Target, a four helix bundle protein from Bacteroidota: MRKEIEKRLIQLSLNINRVCKNLDNSYLTYHITKQIIRSSTSAALNYGEAQAAESKKDFIHKTSIVLKELRETKISLILLEDTIKDSPNHDVKNCQNECDQLVAIFHKTVATARSKS

Starting nanobody, numbered sequentially along the chain: EVQLVESGGGLVQAGGSLRLSCAASGFTISNEFFYWYRQAPGKEREWVAAIFDGGSTYYADSVKGRFTISRDNSKNTVYLQMNSLKPEDTAVYYCNVLLFGDDGGIESYWGQGTQVTVSS

Predicted structure:
């Protein structure tokens, strides 16, 4: 299951990158896409590190960082959608759906791990 | 032992409706994350709908407005109500659950699938 979640995080980052490549070159769009790509890739990278965690406390810490980056990505996707609302994009909606699901998954992961500590 | 058993599939004409059921055993469904997936012949399995704890639901764009995922905790069962069915909805439908462990692990379990065939 950890490999499946890692794959989902990587795929979300790749899908966001694809969406961003197809957008216009406005300053606001460029700024949002830079932030979103950074936060989504950081989520995937931090989860990769969490799989090598040496303790439960370390795992909780690293997955909490994943959750933080995913929440940032979620907000950035909302901003991006508002910026491009005159040209609706199904791929942005698909990214939002996946990001929301991953936020919920990581929220529950962290909460469940903490409840037994 | 965790098991998921789908039922309710069958043959239906376009524009018709079906309700799929996913009966769970070996765990209580109230706080788990459930998905419906489907796989058409010769195609990769695709996500259809999800229901999470707290009642949040998510839908693939191709089924939004036509399909509704729900659960009945008293029957330990998750449902997929499919309305306005189209021939492209023809597929084997799979139920999937994510169980969250005390160590922060996630386990994923799948049902056997139920066939849905929509004729034009």
């Amino acid at each position: 299951m950890r490999k499946e979640i890692e794959k989902r995080l990587i795929q979300l980052s790749l899908n966001i990158n694809r969406v961003c490549k197809n957008l216009d070159n406005s300053y606001l769009t460029y700024h949002i896409t830079k932030q979103i790509i950074r936060s989504s890739t950081s989520a995937a990278l931090n989860y990769g590190e969490a799989q090598a965690a040496e303790s439960k406390k370390d795992f909780i810490h690293k997955t909490s960082i994943v959750l933080k980056e995913l929440r940032e990505t979620k907000i950035s996707l909302i901003l991006l959608e508002d910026t491009i609302k005159d040209s609706p994009n199904h791929d942005v909606k698909n990214c939002q759906n996946e990001c929301d699901q991953l936020v919920a998954i990581f929220h529950k992961t962290v909460a469940t791990a903490r409840s037994k500590s | 032992e965790v098991q998921l058993v789908e039922s309710g599939g069958g043959l239906v004409q376009a524009g018709g409706s079906l309700r799929l059921s996913c009966a769970a055993s070996g765990f209580t469904i109230s706080n788990e994350f459930f998905y419906w997936y489907r796989q058409a012949p010769g195609k990769e399995r695709e996500w259809v709908a999800a229901i999470f704890d707290g009642g949040s639901t998510y839908y693939a764009d191709s089924v939004k407005g036509r399909f509704t995922i729900s659960r009945d905790n008293s029957k330990n069962t998750v449902y997929l109500q499919m309305n306005s069915l189209k021939p492209e909805d023809t597929a084997v439908y799979y139920c999937n659950v994510l169980l969250f462990g005390d160590d922060g692990g996630i386990e994923s379990y799948w049902g056997q699938g139920t066939q849905v065939t929509v004729s034009s």

Every structure and binding outcome here was computed, with nothing measured by experiment.

## Step 1: F52L+D102G+G105D

In the binder's CDR2, F52 rested against target Q101 and A104. In CDR3, D102 formed a salt bridge with target K116 and a backbone hydrogen bond to K56, while G105 had no stable partner. Introducing F52L+D102G+G105D was predicted to lower binding. D105 paired with target R2, but L52 and G102 only grazed the surface and binder Y35 lost its hydrogen bonds. The new pair probably could not offset those losses.

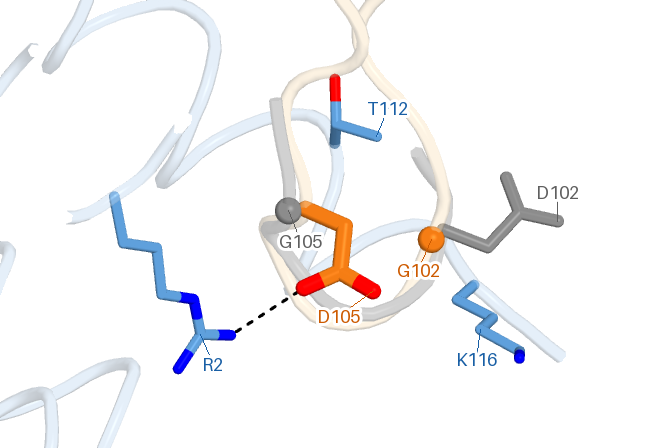
D102G and G105D near target R2, T112 and K116, with old side chains gray, new ones orange and target residues blue. Only one of the repeated predictions is pictured each time, with dashes for its possible hydrogen bonds; the discussion ignores those that don't recur across predictions.

## Step 2: L98I

Binder L98, in CDR3, lay against target M1 and I105. With L98I, the modelled association deteriorated sharply. Isoleucine kept only the M1 contact, and binder N31 lost its hydrogen bond to target K108. Branching closer to the backbone apparently fitted poorly, despite the similar hydrophobicity.

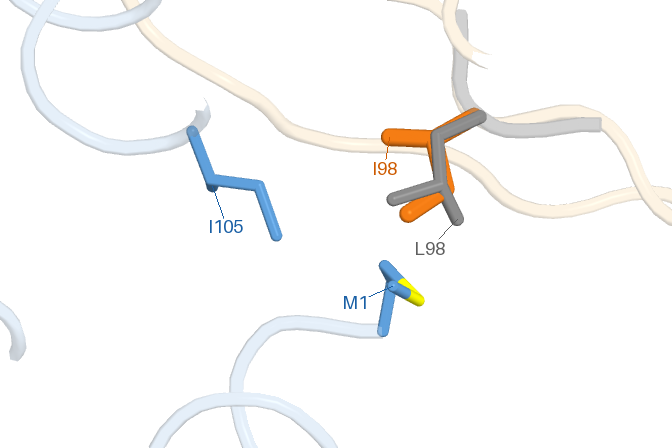
L98I with target M1 and I105.

## Step 3: L98R

Arginine replaced the same leucine beside target M1 and I105. This variant was predicted to bind far worse. No reliable complex emerged, plausibly because a long, charged side chain was ill suited to this nonpolar patch.

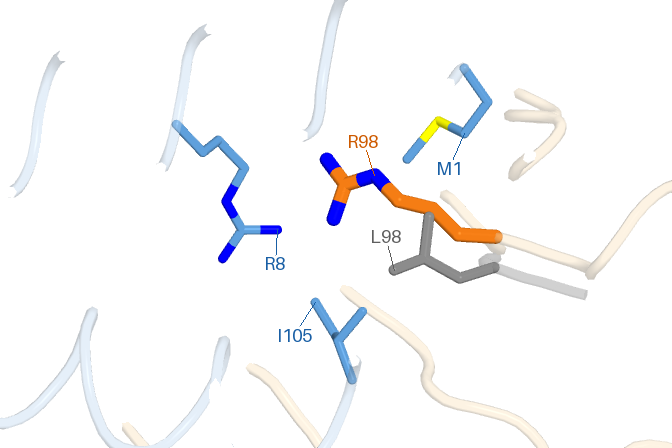
L98R laid onto the earlier pose, with target M1, R8 and I105.

## Step 4: F52L

This mutation alone replaced the CDR2 ring lying against target Q101 and A104. The predicted outcome was a loss of affinity. Leucine merely brushed A104, although binder S108 gained a hydrogen bond to target E4. In this background, the broader ring seemed to cover the helix better.

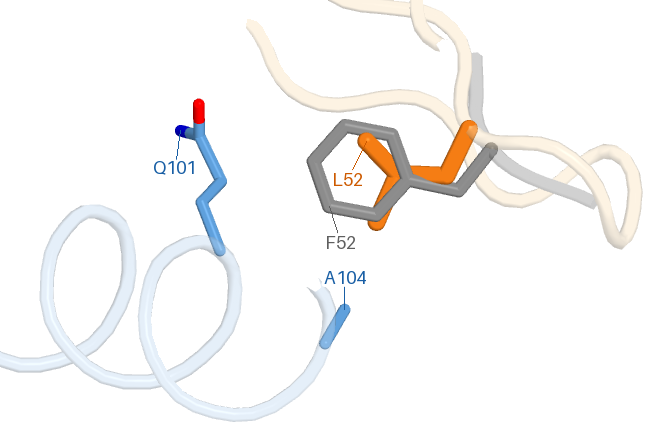
F52L with target Q101 and A104.

## Step 5: L98D+F100H+D102L

In CDR3, L98 touched target M1 and I105, F100 touched I105 and K108, and D102 engaged K56 and K116. The L98D+F100H+D102L variant was expected to bind much less avidly than the best design so far, still the starting one. It could not be placed with confidence. Making two nonpolar contacts polar and removing a salt bridge could each have contributed.

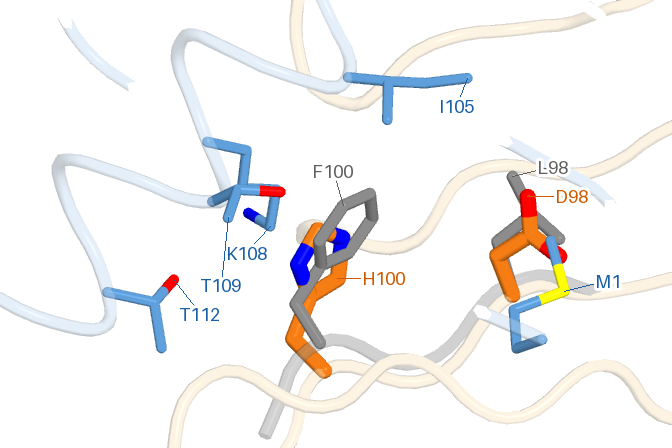
F100H and L98D laid onto the earlier pose, with target M1, I105, K108, T109 and T112.

## Step 6: G104D

Binder G104, in CDR3, skimmed target F59, T109 and A113. Introducing G104D left predicted binding about the same, and it was not kept. The aspartate found no lasting partner. Binder W47 gained contact with target N97, perhaps balancing the backbone hydrogen bonds lost by binder N31 and D102.

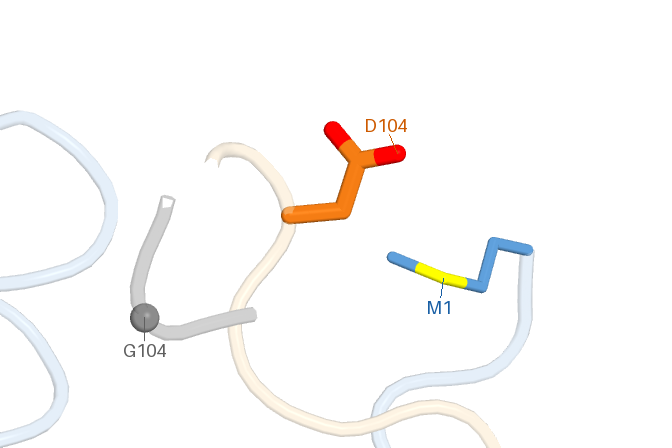
G104D with target M1, the old binder laid onto the new pose.

## Step 7: F100W

Binder F100 sat against target I105 and K108. With F100W, the modelled association improved, making this the best design so far. Tryptophan kept both contacts, extended to target T109 and T112, and hydrogen-bonded to T109. Its larger ring and NH donor likely suited this threonine-lined stretch of helix. Binder E32 replaced D53 as the salt-bridge partner of target K108, and binder D103 paired with target R2.

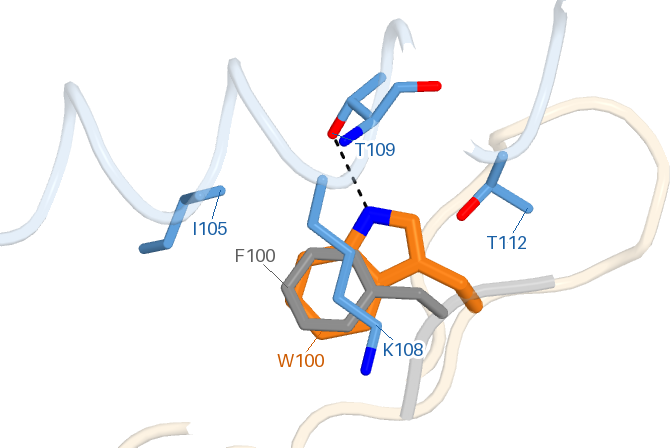
F100W with target I105, K108, T109 and T112.

## Step 8: L98D

In the F100W design, aspartate replaced the leucine touching target M1 and I105. This variant was predicted to bind far worse. As with arginine, no dependable pose was found, suggesting that the patch tolerated neither charge.

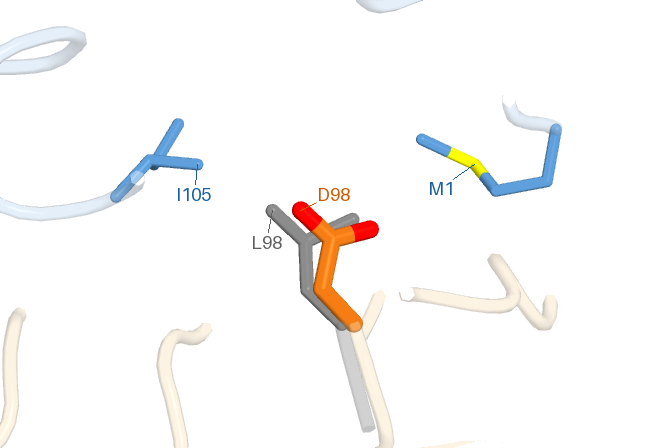
L98D laid onto the earlier pose, with target M1 and I105.

## Step 9: Y35F

Binder Y35, in CDR1, hydrogen-bonded to target R8 and Q101. The prediction for Y35F was essentially no change in affinity, and it was not carried forward. Phenylalanine still leaned on Q101, and binder L98 gained contact with target I5, while binder Y58 lost its packing. The hydroxyl appeared dispensable with the ring retained.

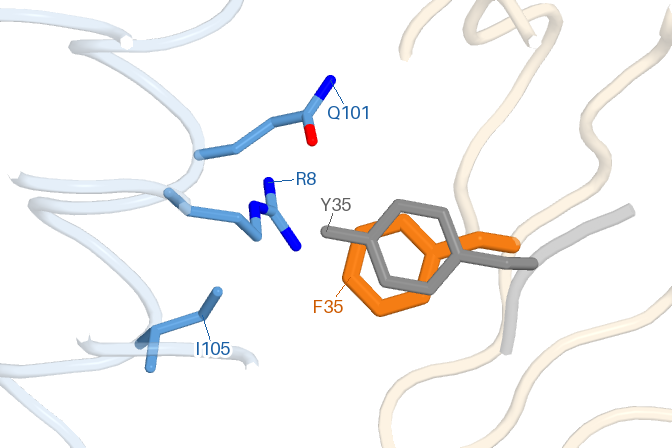
Y35F with target R8, Q101 and I105.

## Step 10: G101T+D103F+I106L

In CDR3, G101 grazed target T112, D103 paired with R2, and I106 touched M1 and I5. The G101T+D103F+I106L variant was expected to bind far less avidly than the best design so far. T101 added no contact, F103 traded the salt bridge for packing on target K56, and L106 lost target I5. Binder D102 also stopped packing against target K116. The loop may have shifted, but no single mutation could be blamed.

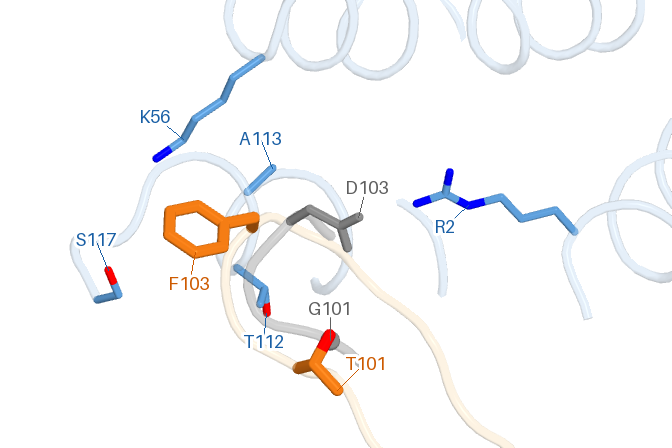
D103F and G101T with target R2, K56, T112, A113 and S117.

## Step 11: E107T

Binder E107, in CDR3, made only glancing contact with target M1. Introducing E107T left predicted binding intact, and the design stayed as it was. Threonine was equally peripheral. Binder D103 lost its salt bridge to target R2, which suggested that this pair was worth little.

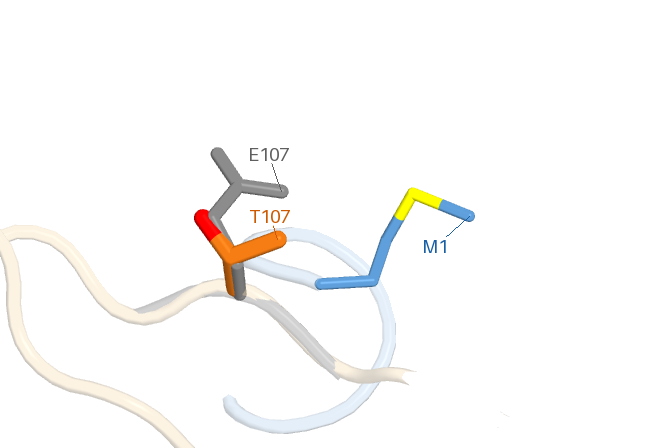
E107T with target M1.

## Step 12: W100Y+G104W+E107Y

Binder W100 spanned target I105, K108, T109 and T112, while binder G104 skimmed the surface around target F59 and binder E107 brushed target M1. With W100Y+G104W+E107Y, the modelled association deteriorated. Y100 exchanged the T109 hydrogen bond for one to the target I105 backbone, W104 reached target S55, K56 and F59, and Y107 stayed marginal. The added bulk may have displaced CDR3, since binder L98 and I106 both left target M1.

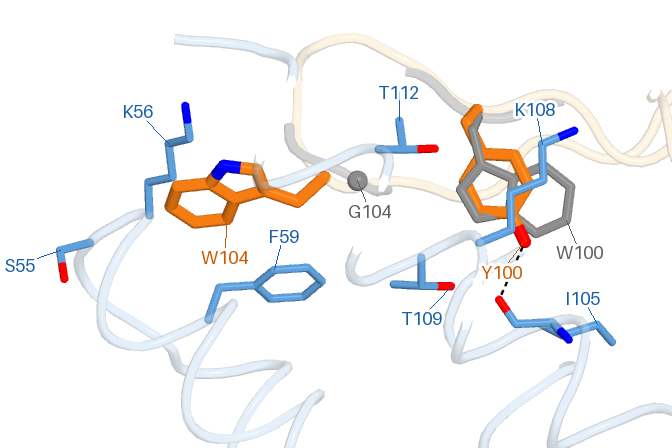
W100Y and G104W with target S55, K56, F59, I105, K108, T109 and T112.

## Step 13: F33Y+F52Y+I106L

Binder F33, in CDR1, covered target A104, I105 and K108. Binder F52 touched target Q101 and A104, and binder I106 touched target M1 and I5. This variant was predicted to bind far worse. Y33 hydrogen-bonded to the target A104 backbone and Y52 to target Q101, but binder Y35 lost its hydrogen bonds and L106 lost target M1. These contacts did not readily explain so large a drop.

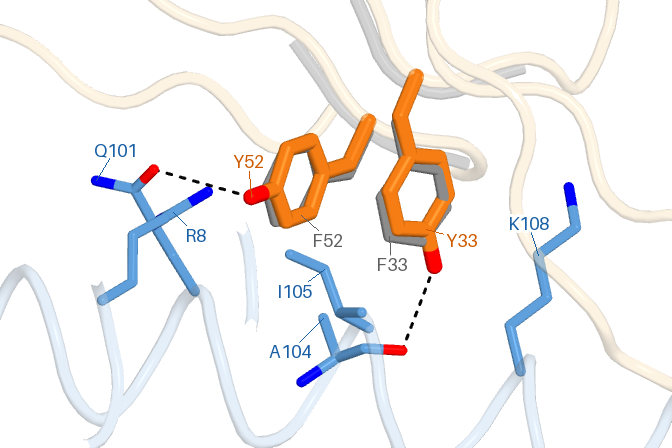
F33Y and F52Y with target R8, Q101, A104, I105 and K108.

## Step 14: G105R

Binder G105, in CDR3, had no consistent contact. The predicted outcome of G105R was a gain of affinity, and it joined F100W in the best design so far. Arginine hydrogen-bonded to the target Q51 backbone and lay against F59, while the pairing of binder D103 with target R2 disappeared. Its length probably let it reach a patch that glycine could not.

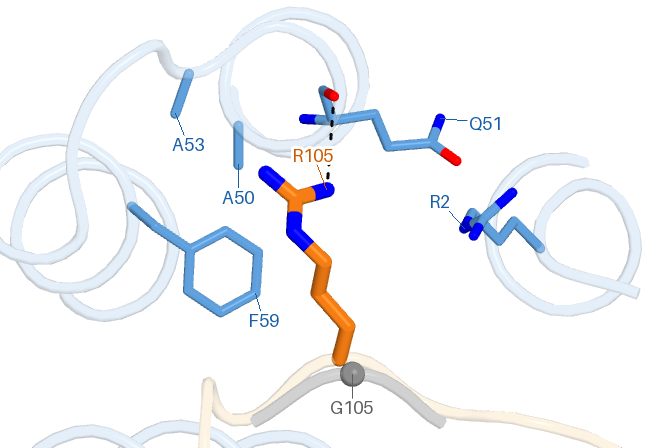
G105R with target R2, A50, Q51, A53 and F59.

## Step 15: E32N+F52L+Y58Q

Binder E32, in CDR1, paired with target K108. In CDR2, F52 touched target Q101 and A104, and Y58 touched Q101. The E32N+F52L+Y58Q variant was expected to bind more avidly than the best design so far, and all three mutations were kept. The new side chains made little or no contact. However, binder D53 regained target K108, binder L98 reached target I5, and binder Y35 went from hydrogen bonding to packing against target Q101. The interface may have resettled, though no mutation could be credited individually, and F52L alone had been unfavorable earlier.

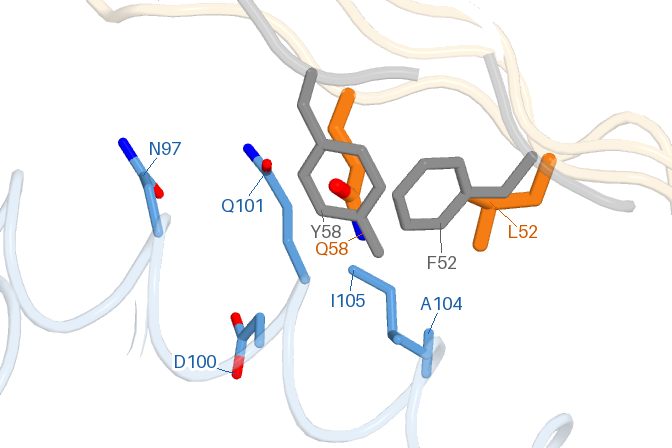
Y58Q and F52L with target N97, D100, Q101, A104 and I105.

## Step 16: N31Q+Y35E+R105F

In CDR1, N31 hydrogen-bonded to target K108 and Y35 rested on target Q101, while binder R105 held target Q51 and F59. Introducing N31Q+Y35E+R105F lowered predicted binding greatly. The model gave no trustworthy pose. Losing the ring at binder position 35 or the hydrogen-bond donor at 105 were both plausible causes.

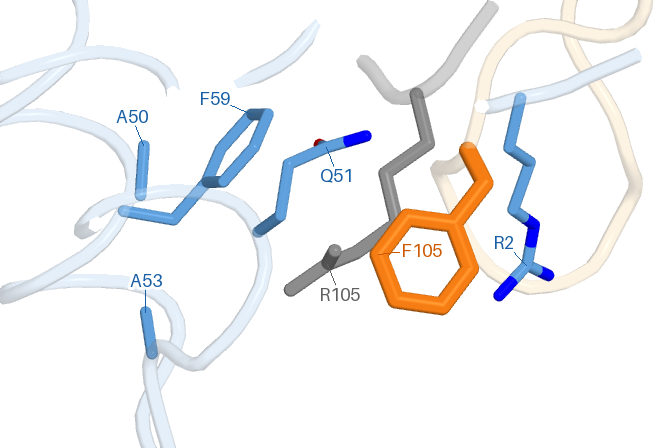
R105F laid onto the earlier pose, with target R2, A50, Q51, A53 and F59.

## Step 17: F33Y+E107D+S108K

Binder F33 covered target A104, I105 and K108. In CDR3, E107 now paired with target R2, and S108 hydrogen-bonded to target E4 and the M1 backbone. With F33Y+E107D+S108K, the modelled association deteriorated severely. No confident placement remained. A shorter acid and a bulky lysine may have disturbed the contacts at the target's N-terminus, although F33Y had also featured in the large drop at step 13.

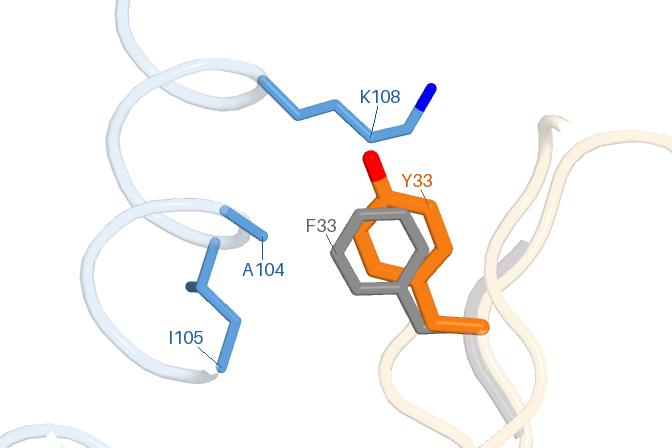
F33Y laid onto the earlier pose, with target A104, I105 and K108.

## Step 18: Q58Y+W100F+R105D

Binder Q58 grazed target Q101, W100 spanned the helix from target I105 to T112, and R105 held target Q51 and F59. This variant was predicted to bind far worse. Y58 stayed marginal, F100 lost target T109 and T112, and D105 paired with target R2 as binder E107 lost that bridge. Giving up the contacts gained in steps 7 and 14 was the likeliest cause.

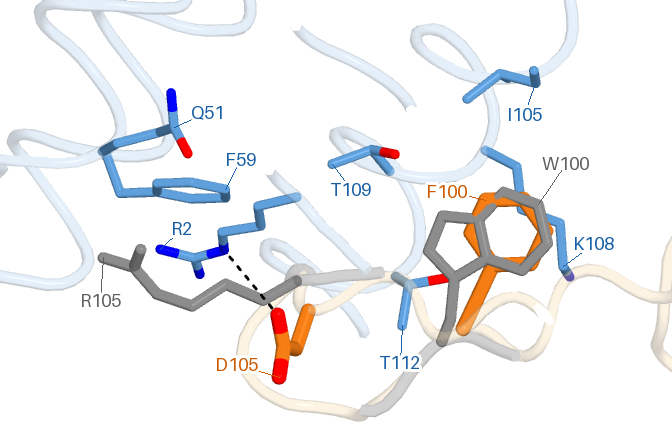
W100F and R105D with target R2, Q51, F59, I105, K108, T109 and T112.

## What the target wants

The best design overall came from step 15 and carried E32N+F52L+Y58Q+F100W+G105R. It had a confidently modelled interface and was predicted to bind far better than the start.

Final sequence: EVQLVESGGGLVQAGGSLRLSCAASGFTISNNFFYWYRQAPGKEREWVAAILDGGSTQYADSVKGRFTISRDNSKNTVYLQMNSLKPEDTAVYYCNVLLWGDDGRIESYWGQGTQVTVSS

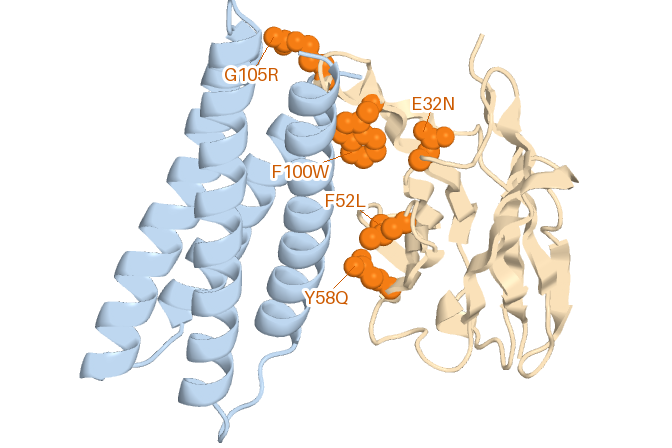
The final complex, target pale blue and binder pale orange, with side chains that differ from the start as orange spheres.

The predictions favored nonpolar cover of the target helix around A104, I105 and K108, supplied by binder F33, L98 and W100. Binder position 98 needed leucine among the residues tried. Position 100 did best with tryptophan, which packed out to target T112 and hydrogen-bonded to T109. Arginine at binder position 105 added a hold on target Q51 and F59, and either tyrosine or phenylalanine served at binder position 35.

Around this core, binder N31 and D53 engaged target K108, binder I106 touched target I5, and binder E107, S108 and W110 met the target's N-terminal residues. Salt bridges often changed partners and seemed a poor guide to predicted affinity.

The predictions argued against charge or early branching at binder position 98. Smaller rings at 100, replacing R105, F33Y and I106L also fared poorly, though only in combinations. Removing the ring at binder position 52 depended on context, being unfavorable alone but part of the best design.